Side-chain requirements for a minibinder against Staphylococcus NAD(P)H quinone oxidoreductase

Target sequence: MVIIVVVSDLYKMNFNPVAQKSDFKYLKNNNFFKYPIEQEHSYKNNILSKEIKSELSKLLWADIIIFQFPLWWSSVPAILKGWFDKVLIYGGIYGGAYGKFKNARLSNKKAIISTTTGSSGDIHKQVLFHISHGIVEYTGMQCLDTLIAYEIDKDQNSRDEYIEFFKNKIKYI

Starting binder sequence: VELHVTEDLEEGQEIEREARQRAIDAGDPDPDDLANRVLPRAILVVRDGDSADARAQRLLLPANNQGIVEVMEARL

Computed backbone of the complex, before any changes:
């Protein structure tokens, strides 16, 4: 079996997380700016930025997508939120000619949410629902079990427990 | 298990094409069949690698990507 892993390390890439009007060199509507409408226009005319085209190509290529991040404010860090905002293109991944959920473009793909926390308390999985359902499933991906590592900065035993938990979850994919 | 880790999609796609060609050359009637042990599997990891908890983030993708390898091998 051959396994090919492509890594988008957002900080190492210096990924630009800011969704703004200047993302679009050629606007469809110069009089009324709507980010999703300009995403669709840019996608259809092949004028997306190199950064977004590159990430989109990785996303469309993959069978399995793993989102790995610390849980900040019960959510993803800003840099990963920017990746969702800018790479999950309206009219290219969801909406427009595509739908939502099982009708969206990524409906043949699986995703894993792997998050870490310094907390010792049990985090209710509903805290992650806005990511697992509202983003991952909404764009068509099958969201597999969510992996949460607790007290991850405390000692090596907490990190070893996370690795073992992850091994047990991933071995049946 | 043959594991390849890269940050470059073109490199990954070349390795994938070569793996498919080896399966064809070995007489595999459908190299895309999930039952085939030589079937390429494409994984994208999107990560925040520079958070305050950077040590914890390395647990899934350690320096030589051995963490992913160990997990994938445990599946076999």
């Amino acid at each position: 079996m051959v396994i090919i892993v492509v890594v988008s390390d957002l900080y190492k890439m210096n990924f630009n997380p800011v969704a703004q009007k200047s993302d679009f060199k050629y606007l469809k509507n110069n009089n009324f700016f709507k980010y999703p409408i300009e995403q669709e226009h840019s996608y259809k005319n092949n004028i997306l930025s190199k950064e977004i085209k590159s990430e989109l190509s990785k996303l469309l290529w993959a069978d399995i997508i793993i989102f790995q991040f610390p849980l900040w404010w019960s959510s993803v860090p800003a840099i990963l939120k920017g990746w969702f905002d800018k790479v999950l293109i309206y009219g290219g991944i969801y909406g427009g000619a595509y739908g939502k959920f099982k009708n969206a473009r990524l409906s043949n793909k699986k995703a894993i949410i792997s998050t870490t926390t310094g907390s010792s308390g049990d985090i209710h999985k509903q805290v992650l629902f806005h990511i697992s359902h509202g983003i991952v499933e909404y764009t068509g991906m099958q969201c597999l079990d969510t992996l949460i590592a607790y007290e991850i900065d405390k000692d090596q035993n907490s990190r070893d427990e996370y690795i073992e938990f992850f091994k047990n979850k991933i071995k049946y994919i | 298990v043959e594991l390849h880790v890269t940050e470059d999609l073109e490199e990954g796609q070349e390795i994938e094409r070569e793996a498919r060609q080896r399966a064809i050359d070995a007489g595999d009637p459908d190299p895309d069949d999930l039952a085939n042990r030589v079937l390429p599997r494409a994984i994208l990891v999107v990560r925040d690698g520079d958070s305050a908890d950077a040590r914890a983030q390395r647990l899934l993708l350690p320096a030589n990507n051995q963490g992913i390898v160990e997990v994938m091998e445990a599946r076999l």

The target is a Staphylococcus NAD(P)H quinone oxidoreductase, and the site centres on its largely hydrophobic strands V2 to D9 and I64 to P70, with the surrounding helices and loops. The 76-residue binder has two strands, which pair with the target's through backbone hydrogen bonds, and two helices. Every structure and binding outcome here is computed, and none has been measured. Mutations always refer to the binder, and each design is built from and compared with the best so far, called the reference.

1. The R41V+L44I+L59E mutant is predicted to bind far less avidly than the reference. In the starting binder, R41 pairs with target V2 and I4, L44 lies against target V6, K58, L59 and I65, and binder L59 has no stable partner. The mutant cannot be placed reliably on the target, so its contacts offer no explanation.

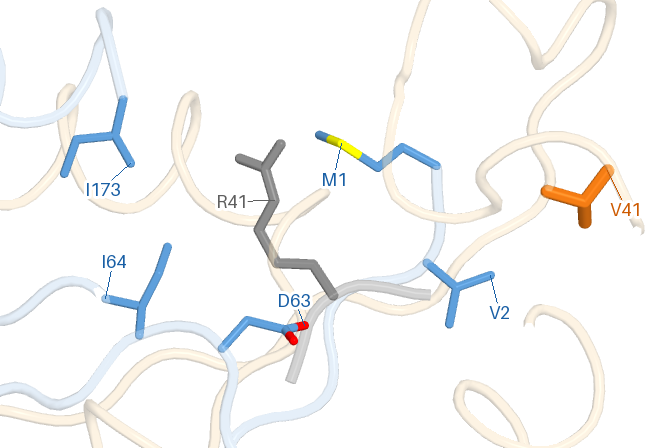
R41V, with the variant laid onto the earlier pose, showing the old side chain in gray, the new in orange, and target M1, V2, D63, I64 and I173 in blue. Here and below, any dashes link polar atoms that lie close in one sampled model; only those that persist from model to model count as bonds in the text.

2. If P40K+R41V is applied, predicted binding rises sharply, and this design becomes the reference. The binder's second strand slips by two residues. Its V41 now pairs with target I4 and V6 and rests against V5 and I66, while its K40 takes over contacts with target W61, A62 and D63 from binder A42. Proline lacks a backbone amide hydrogen and valine favors strands, so both mutations plausibly support the new pairing, although neither is tested alone.

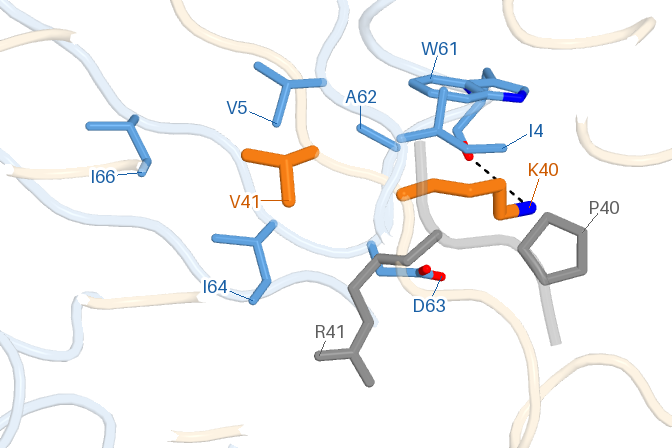
P40K+R41V, with the old binder laid onto the new pose, near target I4, V5, W61, D63 and I66.

3. Against the reference, G12A+R47I is predicted to give a poorer binder. Binder A12 gains contact with target W61, but I47 gives up the loop's salt bridge to target D9 and only grazes that residue. Either the lost charge pair or the added methyl in the first helix could be responsible.

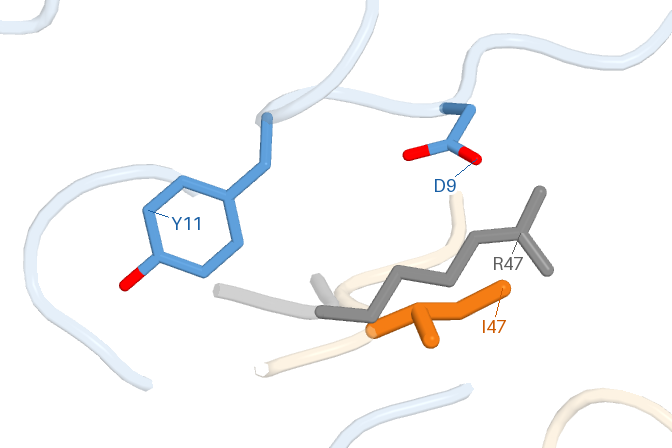
R47I beside target D9 and Y11.

4. It would seem that V5I+R22Y+L39W leaves predicted affinity lower. Binder I5 meets target V5 as the valine did, and binder Y22 loses the arginine's faint contact with target V2. Binder W39 preserves the strand pairing and adds target M1 to its contact with I64. Elsewhere, binder D53 loses its hydrogen bond to target W72. The local contacts do not clearly explain the decline.

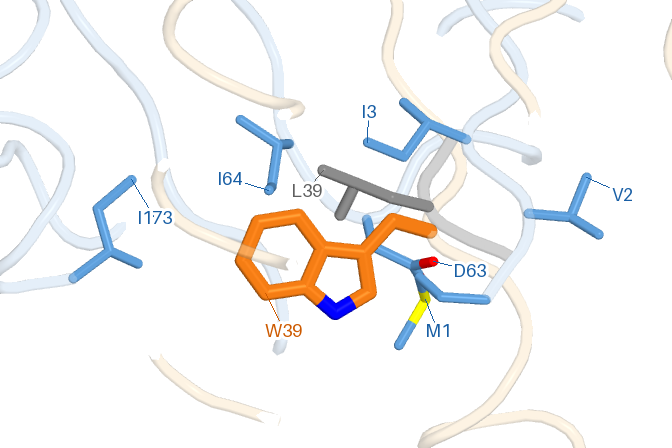
L39W among target M1, V2, I3, D63, I64 and I173.

5. The L44H+I68L variant is predicted to perform worse than the reference. Binder H44 keeps the backbone pairing but sets a polar ring against target F67 and W83, a surface probably better suited to hydrocarbon. In the binder's second helix, L68 retains target F166 but loses target I3 and I170. Either mutation could contribute.

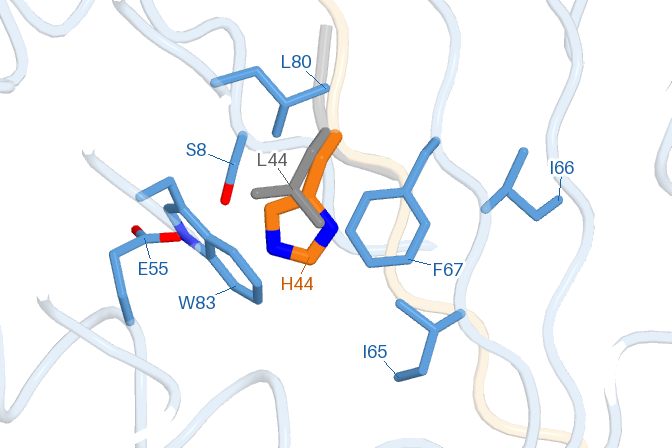
L44H near target S8, I65, F67, L80 and W83.

6. The I15F+V46Y+R55N mutant is expected to bind less avidly than the reference. Binder F15 still meets target I4, whereas N55 loses the arginine's contact with target D153. Binder V46 already sits among target Y11, F69, P70, P77, I79 and L80; tyrosine there reaches target W72 but leaves L80. The ring may be too large for this pocket, although its effect is not isolated.

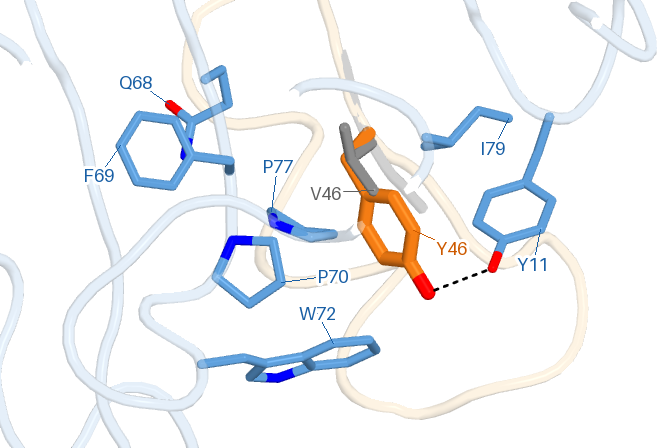
V46Y among target Y11, F69, P70, W72, P77 and I79.

7. If V38I+R55K is applied, modelled binding goes down. Both substitutions are conservative, yet binder I38 only brushes target I4, where valine packs, and binder K55 no longer holds target D153. Nearby, binder L59 and L60 lose target D153 and S114, respectively. Preserving charge or hydrophobicity apparently does not guarantee the same fit.

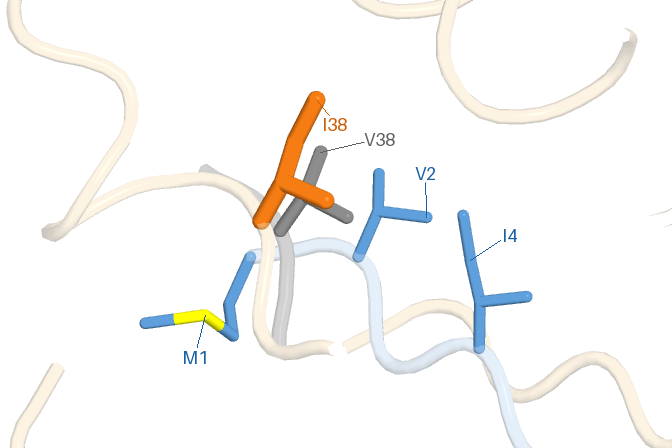
V38I beside target M1, V2 and I4.

8. Against the reference, D53E+L61Y is predicted to weaken the binder. Binder D53 lies against target P70 and hydrogen-bonds to W72; the longer glutamate keeps P70 but bonds to the backbone of target G118 instead. Binder Y61 retains target V7 and loses Q68, while binder L60 loses target Q68 and S114. The larger side chains may unsettle the seating of the second helix.

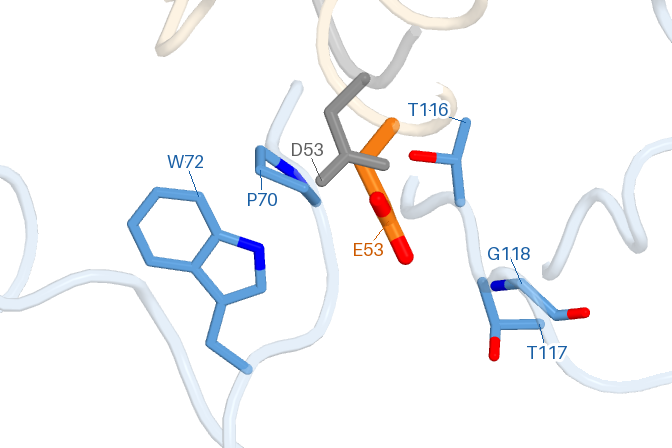
D53E near target P70, W72, T116, T117 and G118.

9. It would seem that A63L+N65I+G67A leaves predicted affinity higher, and all three mutations are carried into the new reference. Binder L63 extends the alanine's contacts with target Y162 and I163 to target I152 and R159. Binder I65 and A67 turn marginal approaches into packing against target V5 and F166, respectively. Broader nonpolar coverage by the second helix is the likely benefit, with no single mutation clearly responsible.

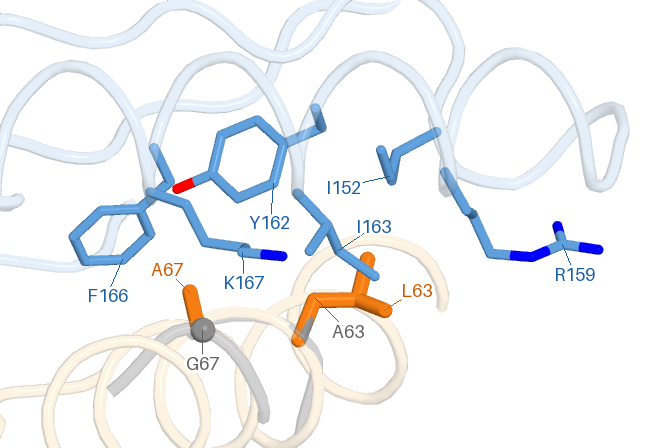
A63L+G67A beside target I152, R159, Y162, I163, F166 and K167.

10. The V41R+A56V+R75V variant is predicted to perform far worse than the reference. Binder R41 abandons the valine's place against target V5 and I66 and forms a salt bridge with target D63, and the strand pairing shifts. Binder V56 exchanges target T116 for I152, while binder V75 loses the arginine's hold on target Y172 and I173. A charge that suits the hydrophobic strand surface poorly is a plausible cause, as is the lost grip on the target's C-terminus.

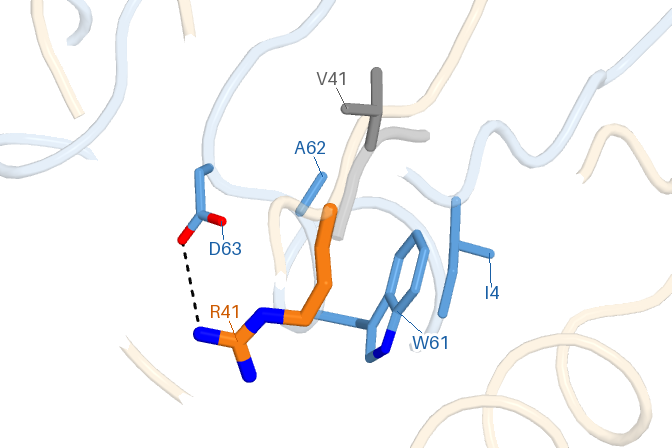
V41R, with the old binder laid onto the new pose, near target I4, W61, A62 and D63.

11. The L9P+A52E mutant is expected to bind much as the reference does, and is not retained. Binder P9 keeps target K58 but loses target S57 and W61. Binder E52, replacing an alanine with little contact, forms a salt bridge with target K154 while approaching the like charge of target D153. Attraction and repulsion may roughly cancel there.

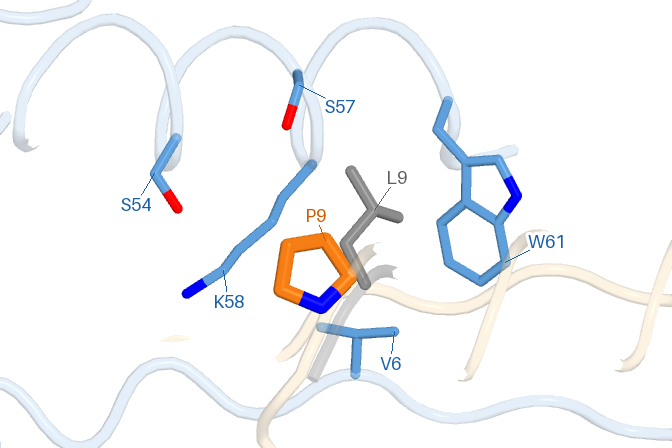
L9P near target S54, S57, K58 and W61.

12. If A42M+A52E is applied, predicted binding stays about level and the reference stands. Binder M42 keeps its backbone pairing with target I64 and I66 and adds packing against target K58 and L59. Binder E52 again meets both target D153 and K154. There appears to be room for a long side chain at position 42, but the added contacts bring no evident net gain.

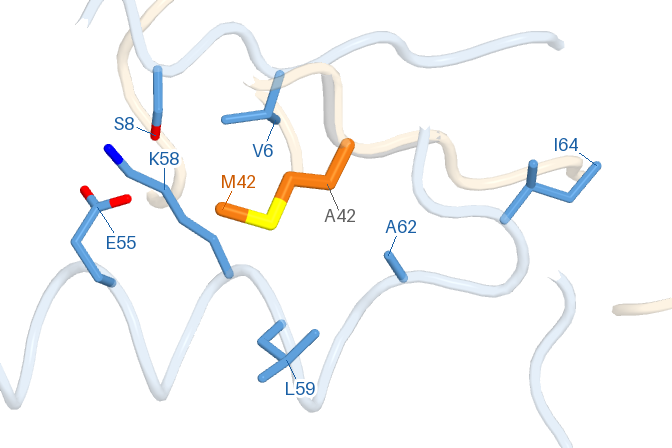
A42M among target V6, S8, K58, L59 and I64.

13. Against the reference, A19L+I43V is predicted to leave binding essentially unchanged, and neither mutation is kept. Binder L19 settles against target V2, which alanine hardly reaches. Binder V43 preserves the strand pairing and the contact with target I66 but loses target V5. A small gain may offset a small loss, or both may matter little.

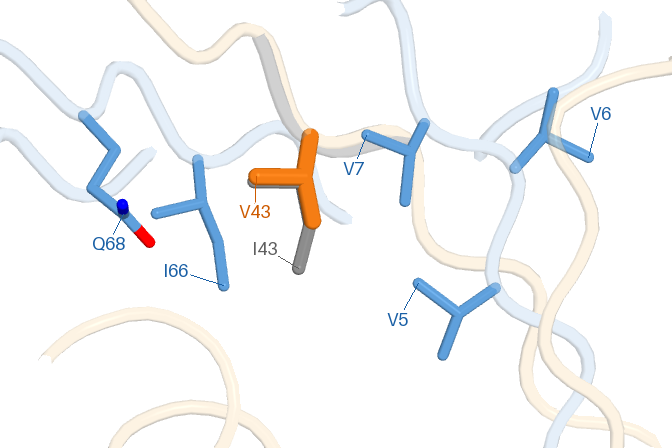
I43V beside target V5, V6, V7, I66 and Q68.

14. It would seem that L44P+A67G leaves computed affinity about where it was, so the reference remains. Binder P44 loses the backbone bond to target I66, consistent with its missing amide hydrogen, but its nonpolar ring still meets target F67 and W83. Binder G67 largely releases target F166, which binder I68 now contacts. This suggests that the methyl at position 67 is dispensable, at least in this combination.

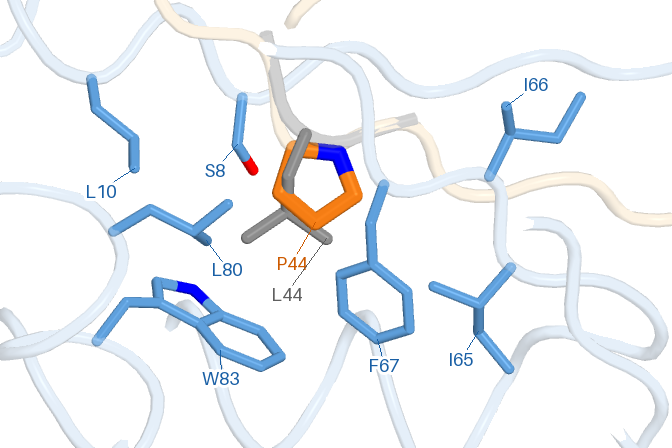
L44P near target L10, I65, I66, F67 and W83.

15. The E7R+E16S+R37E variant is predicted to perform on par with the reference and is not adopted. Binder R7 replaces a salt bridge to target K12 with a like-charge approach, but removes the acid next to target D9 and touches target V7. Binder S16 loses the hydrogen bond to target W61. Binder E37 pairs with target V2 through its backbone, as arginine does, which may explain why this charge reversal is tolerated.

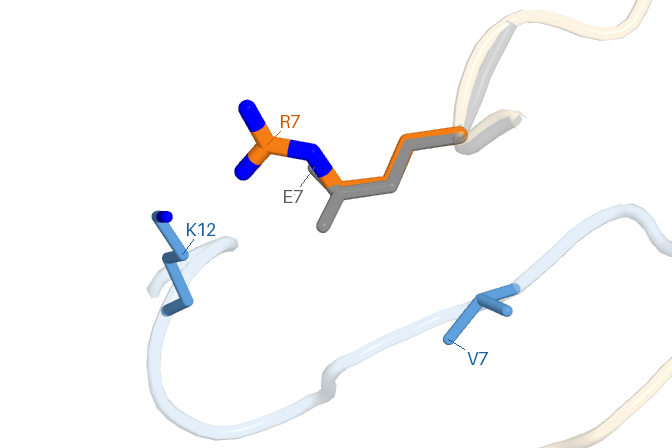
E7R beside target V7 and K12.

16. The E2R+E16F+E70F mutant is expected to bind far less avidly than the reference. Binder R2 keeps its backbone pairing but no longer rests against target V2. Binder F16 loses the hydrogen bond to target W61, and binder F70 still touches target K167 without the salt bridge. Because design 15 tolerates losing the W61 bond, that loss alone is an unlikely explanation. The bulk of F16, the missing salt bridge or the overall charge change may contribute.

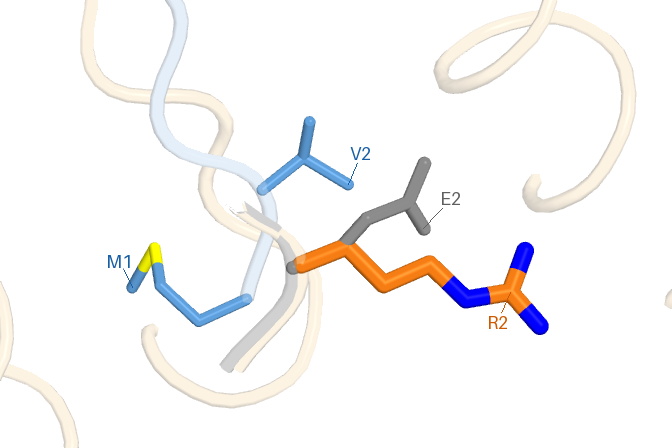
E2R beside target M1 and V2.

17. If A42F+R47I+I68L is applied, predicted binding stays roughly flat and the reference is kept. Binder F42 adds contacts with target S8, K58, L59, I65 and W83. Binder I47 again loses the salt bridge to target D9, and binder L68 keeps target I170 but loses I3. R47I and I68L each appear in an earlier, poorer design, so the phenylalanine may compensate for them, or they may cost little themselves.

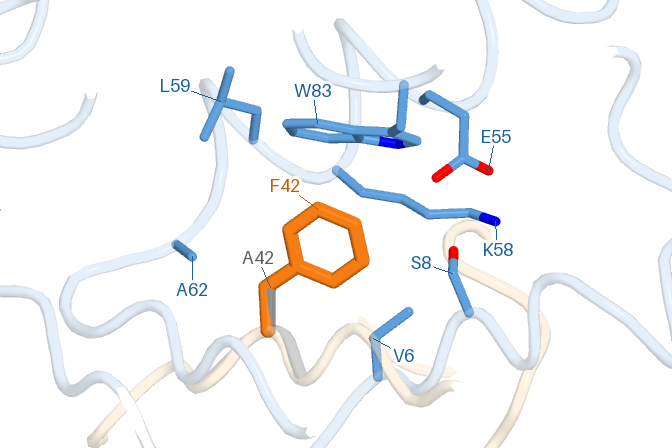
A42F among target V6, S8, K58, L59 and W83.

The best design overall is design 9, which carries P40K+R41V+A63L+N65I+G67A. It is predicted to bind far better than the starting binder, and its interface is modelled with confidence.

Final binder sequence: VELHVTEDLEEGQEIEREARQRAIDAGDPDPDDLANRVLKVAILVVRDGDSADARAQRLLLPLNIQAIVEVMEARL

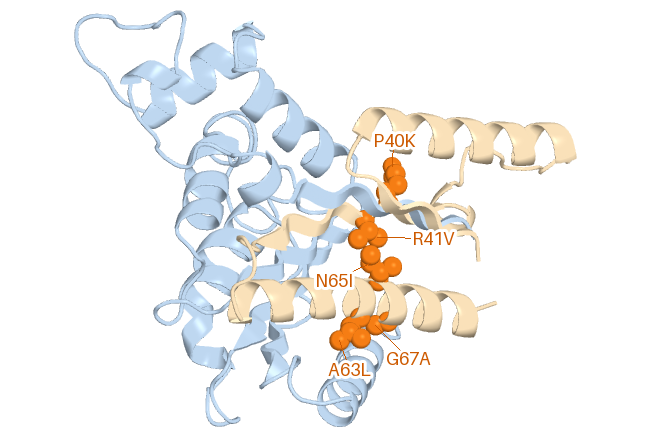
The final complex, with the target in pale blue, the binder in pale orange, and side chains that differ from the start as orange spheres.

The predictions favor a binder that pairs with the target's strands and covers the adjoining hydrophobic surface with a helix. Binder positions 2 to 6 and 37 to 46 carry the backbone pairing, with lysine at 40 and valine at 41 together giving the preferred register. Position 44 appears to suit a nonpolar side chain against target F67 and W83, and position 46 a compact one beside target F69, P70 and L80. Position 42 accepts alanine, methionine or phenylalanine.

On the binder's second helix, the favored combination places leucine at 63 toward target I152, Y162 and I163, and isoleucine at 65 toward target V5. It also retains the polar links from binder D53 to target W72, binder Q57 and N64 to target Q68, binder E70 to target K167, and binder R75 to the target's C-terminus.

The predictions disfavor combinations that return arginine to position 41, put histidine at 44, enlarge residues 38, 39, 46, 53 or 61, replace binder R55, or remove the glutamates at 2, 16 and 70 together. Because these mutations are tested in groups, each individual preference remains an inference.